The target is a Zn(2)-C6 fungal-type domain-containing protein from Bipolaris, possibly just one domain of it.

Target sequence: MPLRCPAGALPEAYRLICLRSLRCFARGLFRVDYSFGSEGSKKCNYCTQQKEKCSPVPEYVKEEFAAFVAAMDLLAAADASDEPEEHRPLARRMVEDAALVLVRRVQVTRSQEKELSVVGLLAASHQVLVEIRDGLRRLEGRVAAMESVVLASGKGPVPRPGGAAEEEEEEESMVSWSESDRRSLGPGSAEGSESEV

Starting nanobody, numbered sequentially along the chain: QVQLVESGGGLVQPGGSLRLSCVDSRSTFNPLAYNWYRQAPGKERELVAALGWGGSTKYADSVKGRFTISRDNAKNTVYLQMRDLKPEDTAVYYCNLIFLGDDYKTPWGQGTQVTVSS

Predicted starting complex, target first:
Amino acid sequence: MPLRCPAGALPEAYRLICLRSLRCFARGLFRVDYSFGSEGSKKCNYCTQQKEKCSPVPEYVKEEFAAFVAAMDLLAAADASDEPEEHRPLARRMVEDAALVLVRRVQVTRSQEKELSVVGLLAASHQVLVEIRDGLRRLEGRVAAMESVVLASGKGPVPRPGGAAEEEEEEESMVSWSESDRRSLGPGSAEGSESEV
Amino acid sequence: QVQLVESGGGLVQPGGSLRLSCVDSRSTFNPLAYNWYRQAPGKERELVAALGWGGSTKYADSVKGRFTISRDNAKNTVYLQMRDLKPEDTAVYYCNLIFLGDDYKTPWGQGTQVTVSS
Repeated sequence: MPLRCPAGALPEAYRLICLRSLRCFARGLFRVDYSFGSEGSKKCNYCTQQKEKCSPVPEYVKEEFAAFVAAMDLLAAADASDEPEEHRPLARRMVEDAALVLVRRVQVTRSQEKELSVVGLLAASHQVLVEIRDGLRRLEGRVAAMESVVLASGKGPVPRPGGAAEEEEEEESMVSWSESDRRSLGPGSAEGSESEV
Repeated sequence: QVQLVESGGGLVQPGGSLRLSCVDSRSTFNPLAYNWYRQAPGKERELVAALGWGGSTKYADSVKGRFTISRDNAKNTVYLQMRDLKPEDTAVYYCNLIFLGDDYKTPWGQGTQVTVSS
């Protein structure tokens, strides 16, 4: 059964070259064995040798991939020309540069997606904290109502320890903080990064 | 050393079809380009079809619409599907691969004979 191009992957590049192999081209490592050996294999030979995840080229770099394809075709033309030593260096540079642009766009896009995901998690966490705060304030109101009932039942007042300090409830409003914003730059989140190629 | 083996030729009537195959006997890096050439007796070798790295194709005007180049990377094989064959297509057909690396061109193989005759 033929493998289907996964959602979000660029069909033109699927099982032709993966992101890890493109990083090799961006570094000028042109001897990478980027081929996909069997029809059933989801990993290219290079990723298999490296024991690494083989990530397909994403759909959103279609134009960058077309530029890479054009550069590879120019390299083939230079190698077939009457003066390959004159044309090959420029053509190789064009392949390297096109691969670099593609890979960097993927890196930037994935970093932006990770930042948006962290922001979304922080927003959800904030909402949970707001609900906890509101729940605690409702409980405080019920306790105060119970105190009023006790006082109205005719028992003598009981001195309140720290009565003046009550207005300074530490509203945990601050929560505490900031347990979080201090790491907003996300170095640790980079470590959990999965989608690395 | 890269050795190319062409096959699939033969004798056909005008209007007939053949599919040529070319196998790279050494499993090396993927080629940058695949080419089919042909050479009729007394003539120079001419490019018939080319397949670029990303799948783009190029054909000689005399064969456009009749010939299709394709590849199967899993089998290291390139094909030339020929339809509506004409007597002027009679020639020895050769494949040629362009590689990234030390060996940019492969030696010509024996080729495969295609003869179109009534």

Every binding verdict here comes from assessing the interface of a predicted structure, so structures and outcomes alike are computed, not measured.

## Design 1

Problem: Binder Asn30 rests against target Tyr34, and binder Leu32 against target Met72, Leu75 and Ala76. Is predicted binding impaired by Asn30Gln with Leu32Trp?

Solution: Yes, it is impaired. Gln30 only grazes the target, while Trp32 meets target Tyr34 and Met72 but loses Leu75 and Ala76. The indole may be too bulky for this helix surface, though either swap could be responsible.

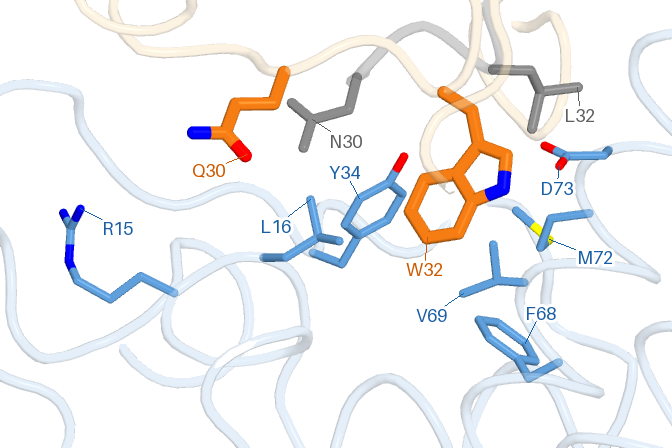
Leu32Trp and Asn30Gln near target Tyr34 and Met72, with old side chains gray, new ones orange and target residues blue. Here and below, any dashes link polar atoms that lie close in one sampled model; only those that persist from model to model count as bonds in the text.

## Design 2

Problem: Binder Leu32 contacts target Met72, Leu75 and Ala76; binder Leu100 contacts target Phe25, Phe30 and Leu75. With only Leu32Val and Leu100Met changed, would predicted binding remain the same?

Solution: Yes, roughly, and neither swap is kept. Binder Val32 loses target Ala76. Met100 trades target Phe25 for Met72 and Val95 and adds a backbone hydrogen bond to Arg92. Gains and losses may cancel.

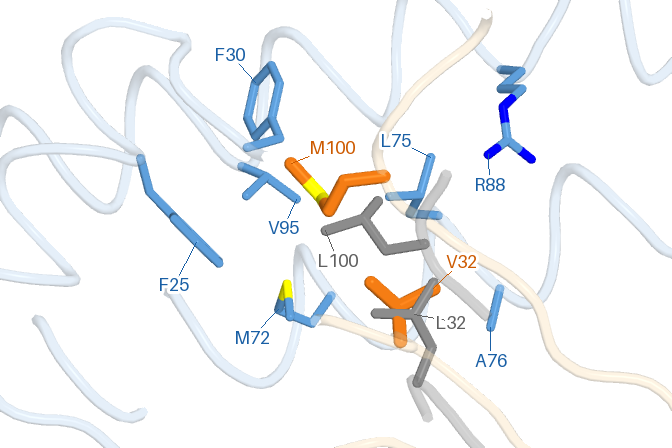
Leu100Met and Leu32Val near target Phe30, Met72 and Leu75.

## Design 3

Problem: Binder Gly54 skims target Leu16 and Val69, and binder Asp102 forms a salt bridge with target Arg31. Are Gly54Gln and Asp102Tyr tolerated without loss of predicted affinity?

Solution: No, the loss is large, and no reliable complex is predicted. Glutamine may crowd a spot that suits glycine, and tyrosine cannot form the salt bridge.

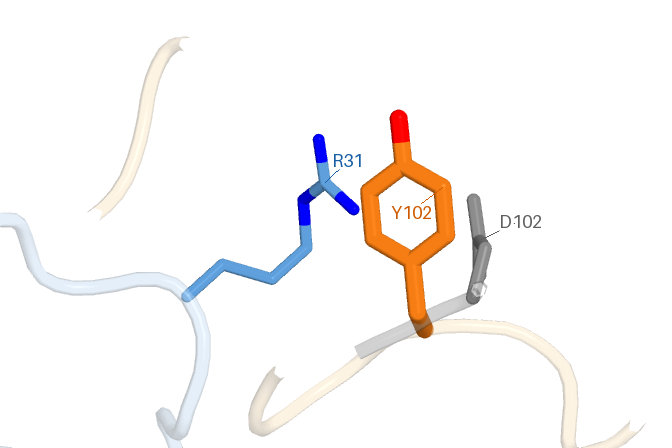
Asp102Tyr beside target Arg31.

## Design 4

Problem: Binder Gly52 brushes target Asp73, and binder Tyr104 makes no consistent contact. Does the Gly52Phe, Tyr104Asn variant gain or lose predicted affinity?

Solution: Neither, and the working design stands. Phe52 lies against target Asp73 and Ala76, and Asn104 hydrogen-bonds to target Asp79. However, binder Trp53 loses target Phe65 and its backbone bond to Asp73, perhaps offsetting those gains.

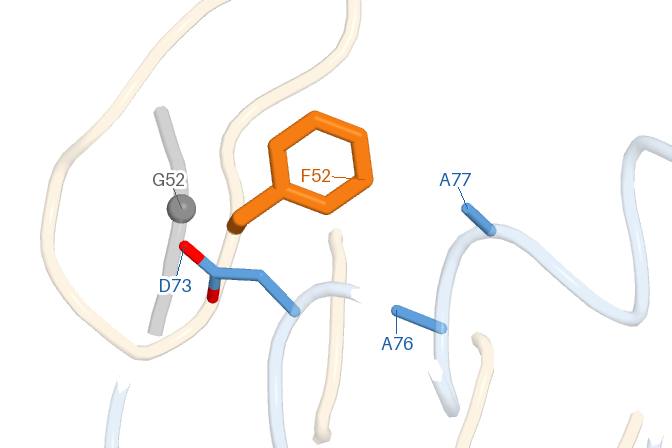
Gly52Phe beside target Asp73 and Ala76.

## Design 5

Problem: Binder Trp53 sits among target Leu16, Ile17, Tyr34, Phe65, Phe68, Val69 and Met72, hydrogen-bonding to Tyr34 and, by backbone, Asp73. Binder Leu100 touches target Phe25, Phe30 and Leu75. True or false: Trp53Tyr with Leu100Tyr is predicted to bind less tightly.

Solution: True. Tyr53 loses target Ile17, Phe65, Val69 and the Tyr34 hydrogen bond, while Tyr100 keeps leucine's partners and adds target Arg92. A hydroxyl may suit the greasy pocket around binder position 53 poorly.

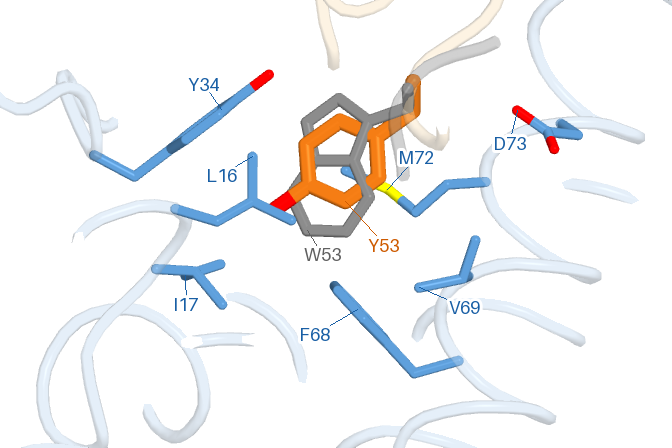
Trp53Tyr among target Leu16, Tyr34, Phe68 and Met72.

## Design 6

Problem: Binder Trp53 fills that pocket, and binder Leu100 adjoins target Phe25, Phe30 and Leu75. What would you anticipate for binding from Trp53Val with Leu100Phe?

Solution: A steep predicted decline, with no dependable docking. Valine is probably too small for the pocket, though Phe100 may contribute.

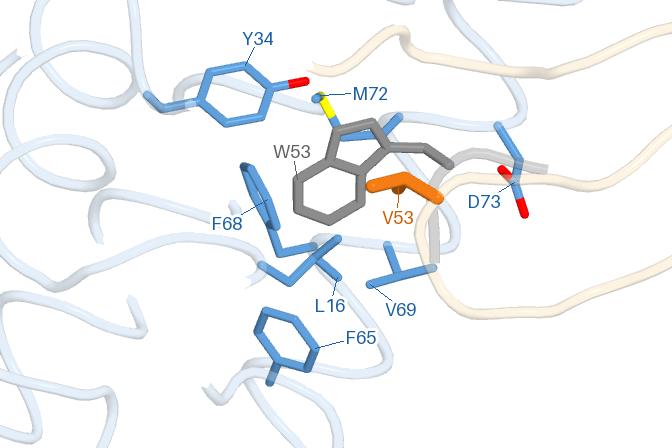
Trp53Val among target Tyr34, Phe68 and Met72.

## Design 7

Problem: Binder Asn30 contacts target Tyr34, and binder Gly54 lies near target Leu16 and Val69. Is predicted binding impaired by Asn30Leu with Gly54Gln?

Solution: Yes, severely, and the binder's placement becomes uncertain. Gly54Gln also appears in design 3, making it a suspect, but it is never tested alone.

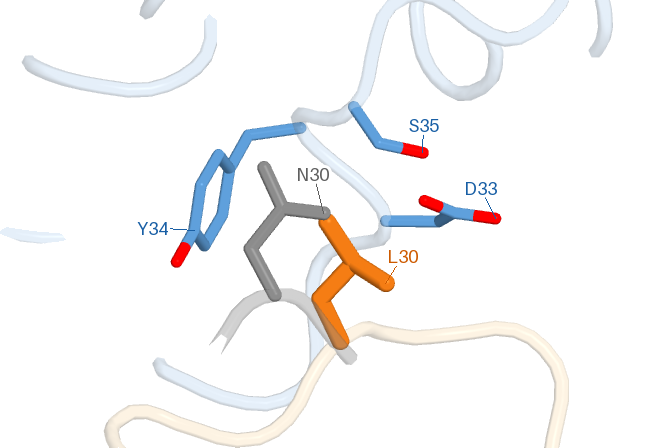
Asn30Leu beside target Asp33, Tyr34 and Ser35.

## Design 8

Problem: Binder Phe29 leans on target Asp33. If Phe29Leu were the only change, would predicted binding remain the same?

Solution: Yes, about the same, and Phe29 stays. Leu29 finds no lasting partner, while binder Asp103 gains a salt bridge with target Arg88. The ring's contact seems dispensable here.

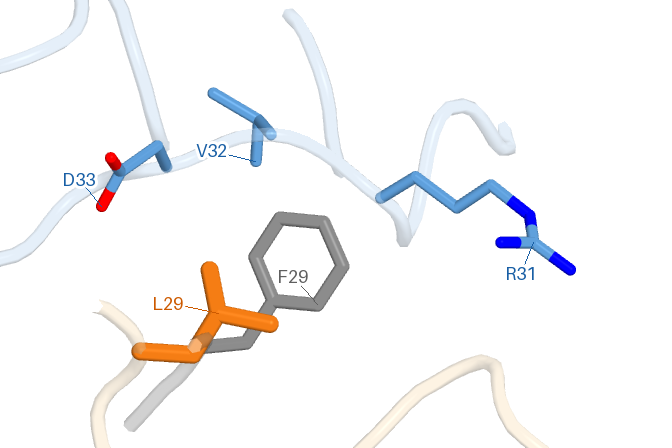
Phe29Leu near target Arg31, Val32 and Asp33.

## Design 9

Problem: Binder Phe29 touches target Asp33, and binder Trp53 occupies the hydrophobic pocket. Are Phe29Tyr and Trp53Met tolerated without loss of predicted affinity?

Solution: No, it falls sharply, leaving no trustworthy binding mode. Flexible methionine may be a poor substitute for a flat ring, although Tyr29 could share the blame.

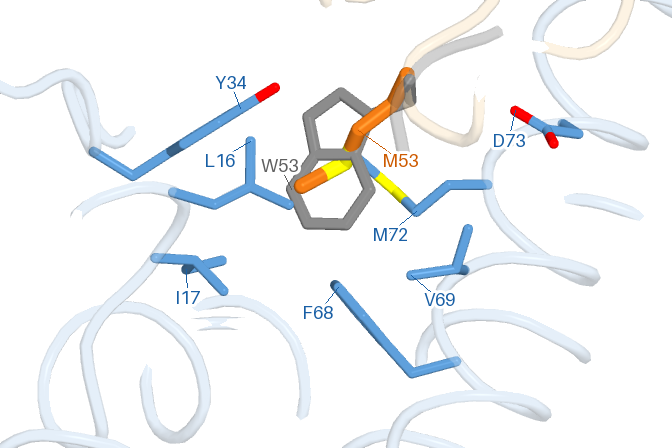
Trp53Met among target Leu16, Tyr34 and Phe68.

## Design 10

Problem: Binder Leu32 touches target Met72, Leu75 and Ala76, and binder Asp102 pairs with target Arg31. Does the Leu32Ile, Asp102Glu variant gain or lose predicted affinity?

Solution: It gains, and both swaps enter the working design. Ile32 keeps the same partners, while Glu102 loses the salt bridge and merely skims target Arg88. These contacts do not explain the gain.

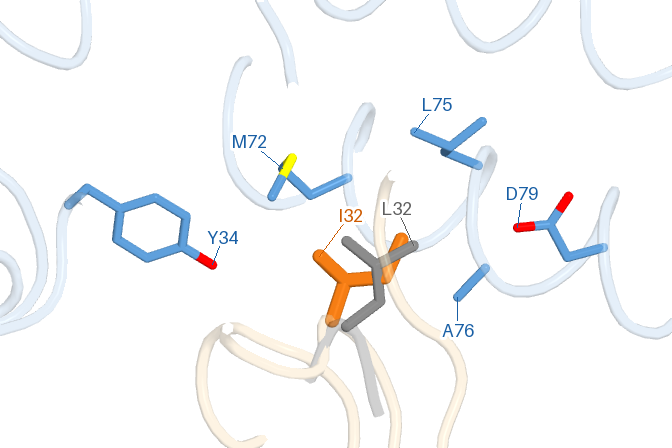
Leu32Ile against target Met72, Leu75 and Ala76.

## Design 11

Problem: Binder Leu100 still contacts target Phe25, Phe30 and Leu75. True or false: Leu100Ala is predicted to bind less tightly than the working design.

Solution: False; it is predicted to bind more tightly and is kept. Ala100 retains only target Phe30 but gains a backbone hydrogen bond to Arg92. A small side chain may let the loop settle closer. Met100 also makes that bond in design 2 without a net gain, so the bond may be only part of the reason.

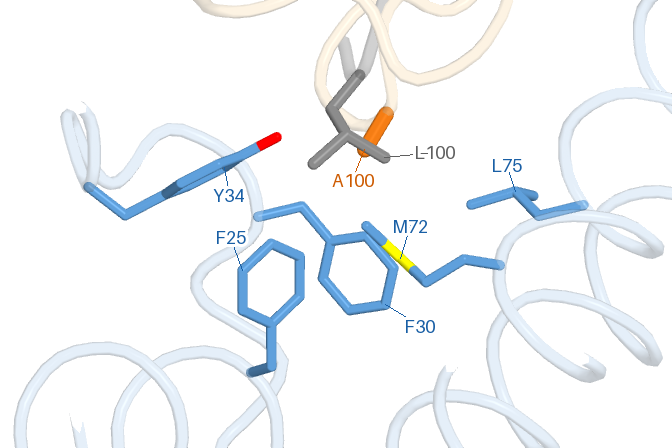
Leu100Ala near target Phe25, Phe30 and Leu75.

## Design 12

Problem: Binder Asn30 now touches target Tyr34 and Ser35, and binder Trp53 fills its pocket, hydrogen-bonding to target Tyr34. What would you anticipate from Asn30Ser with Trp53Phe?

Solution: A predicted improvement, and both swaps are carried forward. Ser30 hydrogen-bonds along the target loop from Val32 to Ser35. Binder Pro31 and Ala74 gain backbone bonds to target Tyr34 and Gly37, respectively. Phe53 keeps most pocket contacts, losing target Phe65 and the Tyr34 bond. Compact serine may let the loops meet closely, but neither swap is isolated.

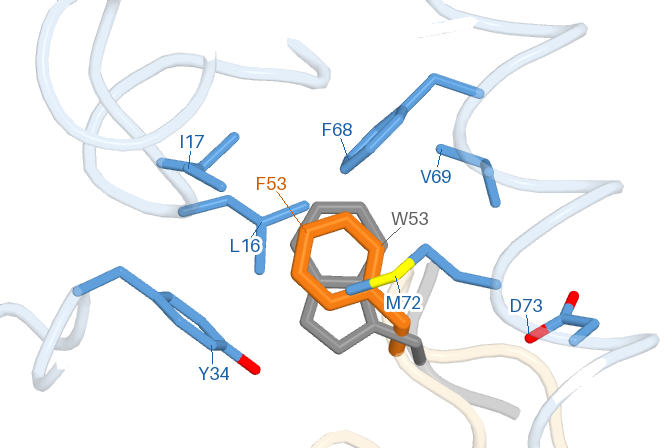
Trp53Phe among target Ile17, Tyr34, Phe68 and Met72.

## Design 13

Problem: Binder Thr28 makes glancing contact with target Asp33. Is predicted binding impaired by Thr28Ile?

Solution: No, it is preserved, and Thr28 stays. Isoleucine makes the same faint contact, suggesting a peripheral position.

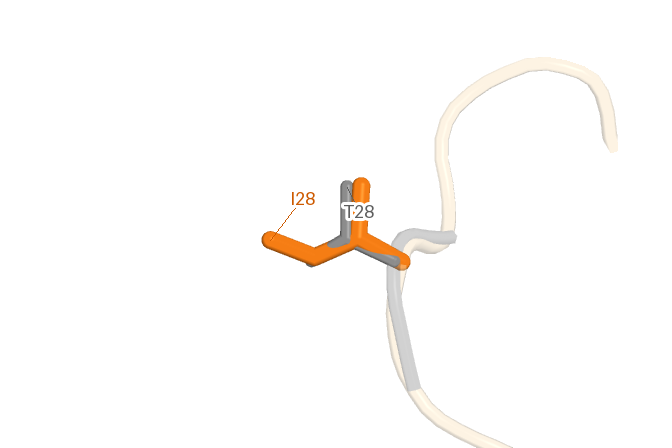
Thr28Ile, with no target residue close enough to draw.

## Design 14

Problem: Binder Phe53 contacts target Leu16, Ile17, Tyr34, Phe68, Val69 and Met72. If Phe53Tyr were the only change, would predicted binding remain the same?

Solution: No, it would decrease. Tyr53 loses target Ile17, as in design 5. The only chemical difference is a hydroxyl, which is probably costly to bury here without a hydrogen-bond partner.

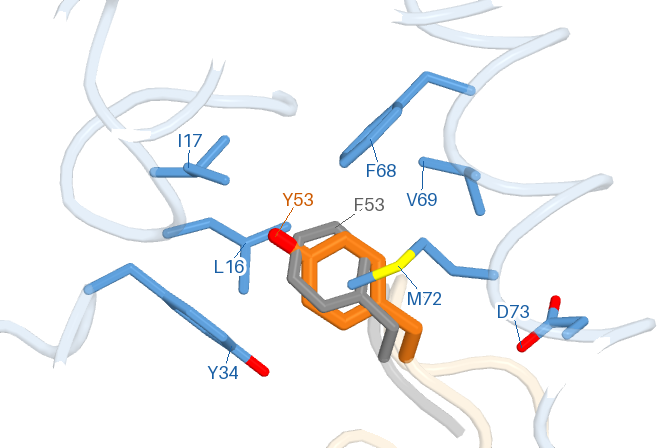
Phe53Tyr among target Leu16, Ile17 and Phe68.

## Design 15

Problem: Binder Asp103 has a salt bridge with target Arg92 and a backbone bond to Arg88. Binder Lys105 brushes target Asp79, Ala80 and Ser81. Are Asp103Val and Lys105Leu tolerated without loss of predicted affinity?

Solution: No, predicted affinity drops. Val103 merely rests against target Arg88, Leu105 has no stable contact, and binder Glu102 loses its backbone bond to target Arg92. Nonpolar side chains probably suit this charged patch poorly.

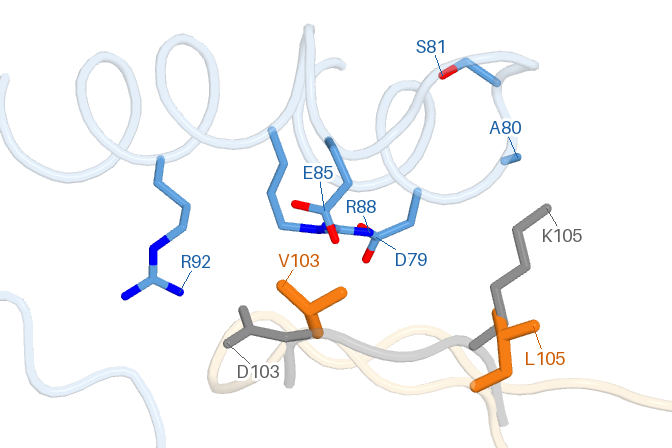
Asp103Val and Lys105Leu near target Asp79, Arg88 and Arg92.

## Design 16

Problem: Binder Ser30 hydrogen-bonds along target Val32 to Ser35, and binder Phe53 sits in the pocket. Does the Ser30Ile, Phe53Trp variant gain or lose predicted affinity?

Solution: It loses. Ile30 touches the target loop without hydrogen-bonding, and the backbone bonds from binder Pro31 and Ala74 vanish. Trp53 regains target Phe65 and the Tyr34 bond but loses the backbone bond to Asp73. Losing the serine network is a plausible cause.

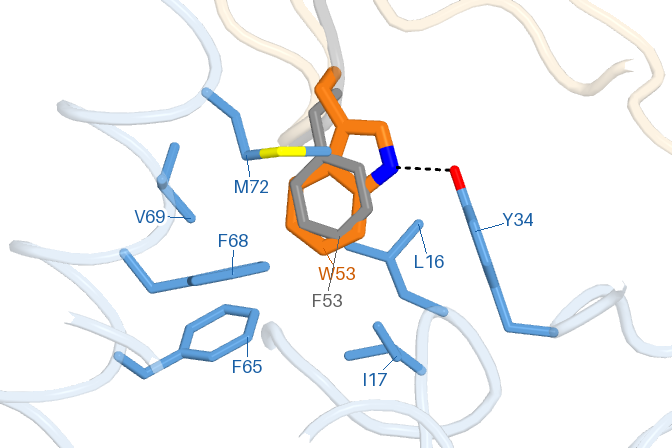
Phe53Trp among target Tyr34, Phe65 and Phe68.

## What the target wants

Design 12 is the best overall, carrying Asn30Ser, Leu32Ile, Trp53Phe, Leu100Ala and Asp102Glu. It is predicted to bind far better than the start, with a confidently modelled interface.

Final sequence: QVQLVESGGGLVQPGGSLRLSCVDSRSTFSPIAYNWYRQAPGKERELVAALGFGGSTKYADSVKGRFTISRDNAKNTVYLQMRDLKPEDTAVYYCNLIFAGEDYKTPWGQGTQVTVSS

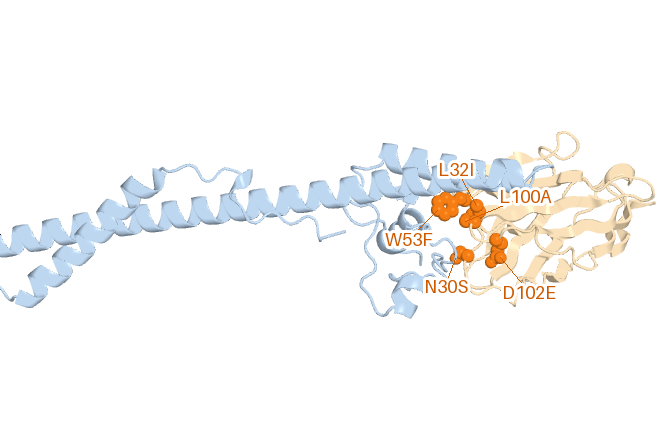
The final complex, with the target pale blue, the binder pale orange and changed side chains as orange spheres.

The predictions favor a nonpolar aromatic ring at binder position 53, in the pocket lined by target Leu16, Ile17, Tyr34, Phe68, Val69 and Met72. They favor small, polar serine at binder position 30 to bond with the target's Val32 to Ser35 loop, and a medium aliphatic residue at binder position 32 against target Met72, Leu75 and Ala76. Alanine suits binder position 100, and acidic residues suit 102 and 103, which in the final model form salt bridges with target Arg31 and Arg92, respectively.

The predictions disfavor tyrosine at binder position 53. On evidence from paired swaps only, they also argue against non-aromatic residues there, glutamine at 54, larger side chains at 30, aromatic rings at 32 or 100, and removing the charges at 102, 103 and 105.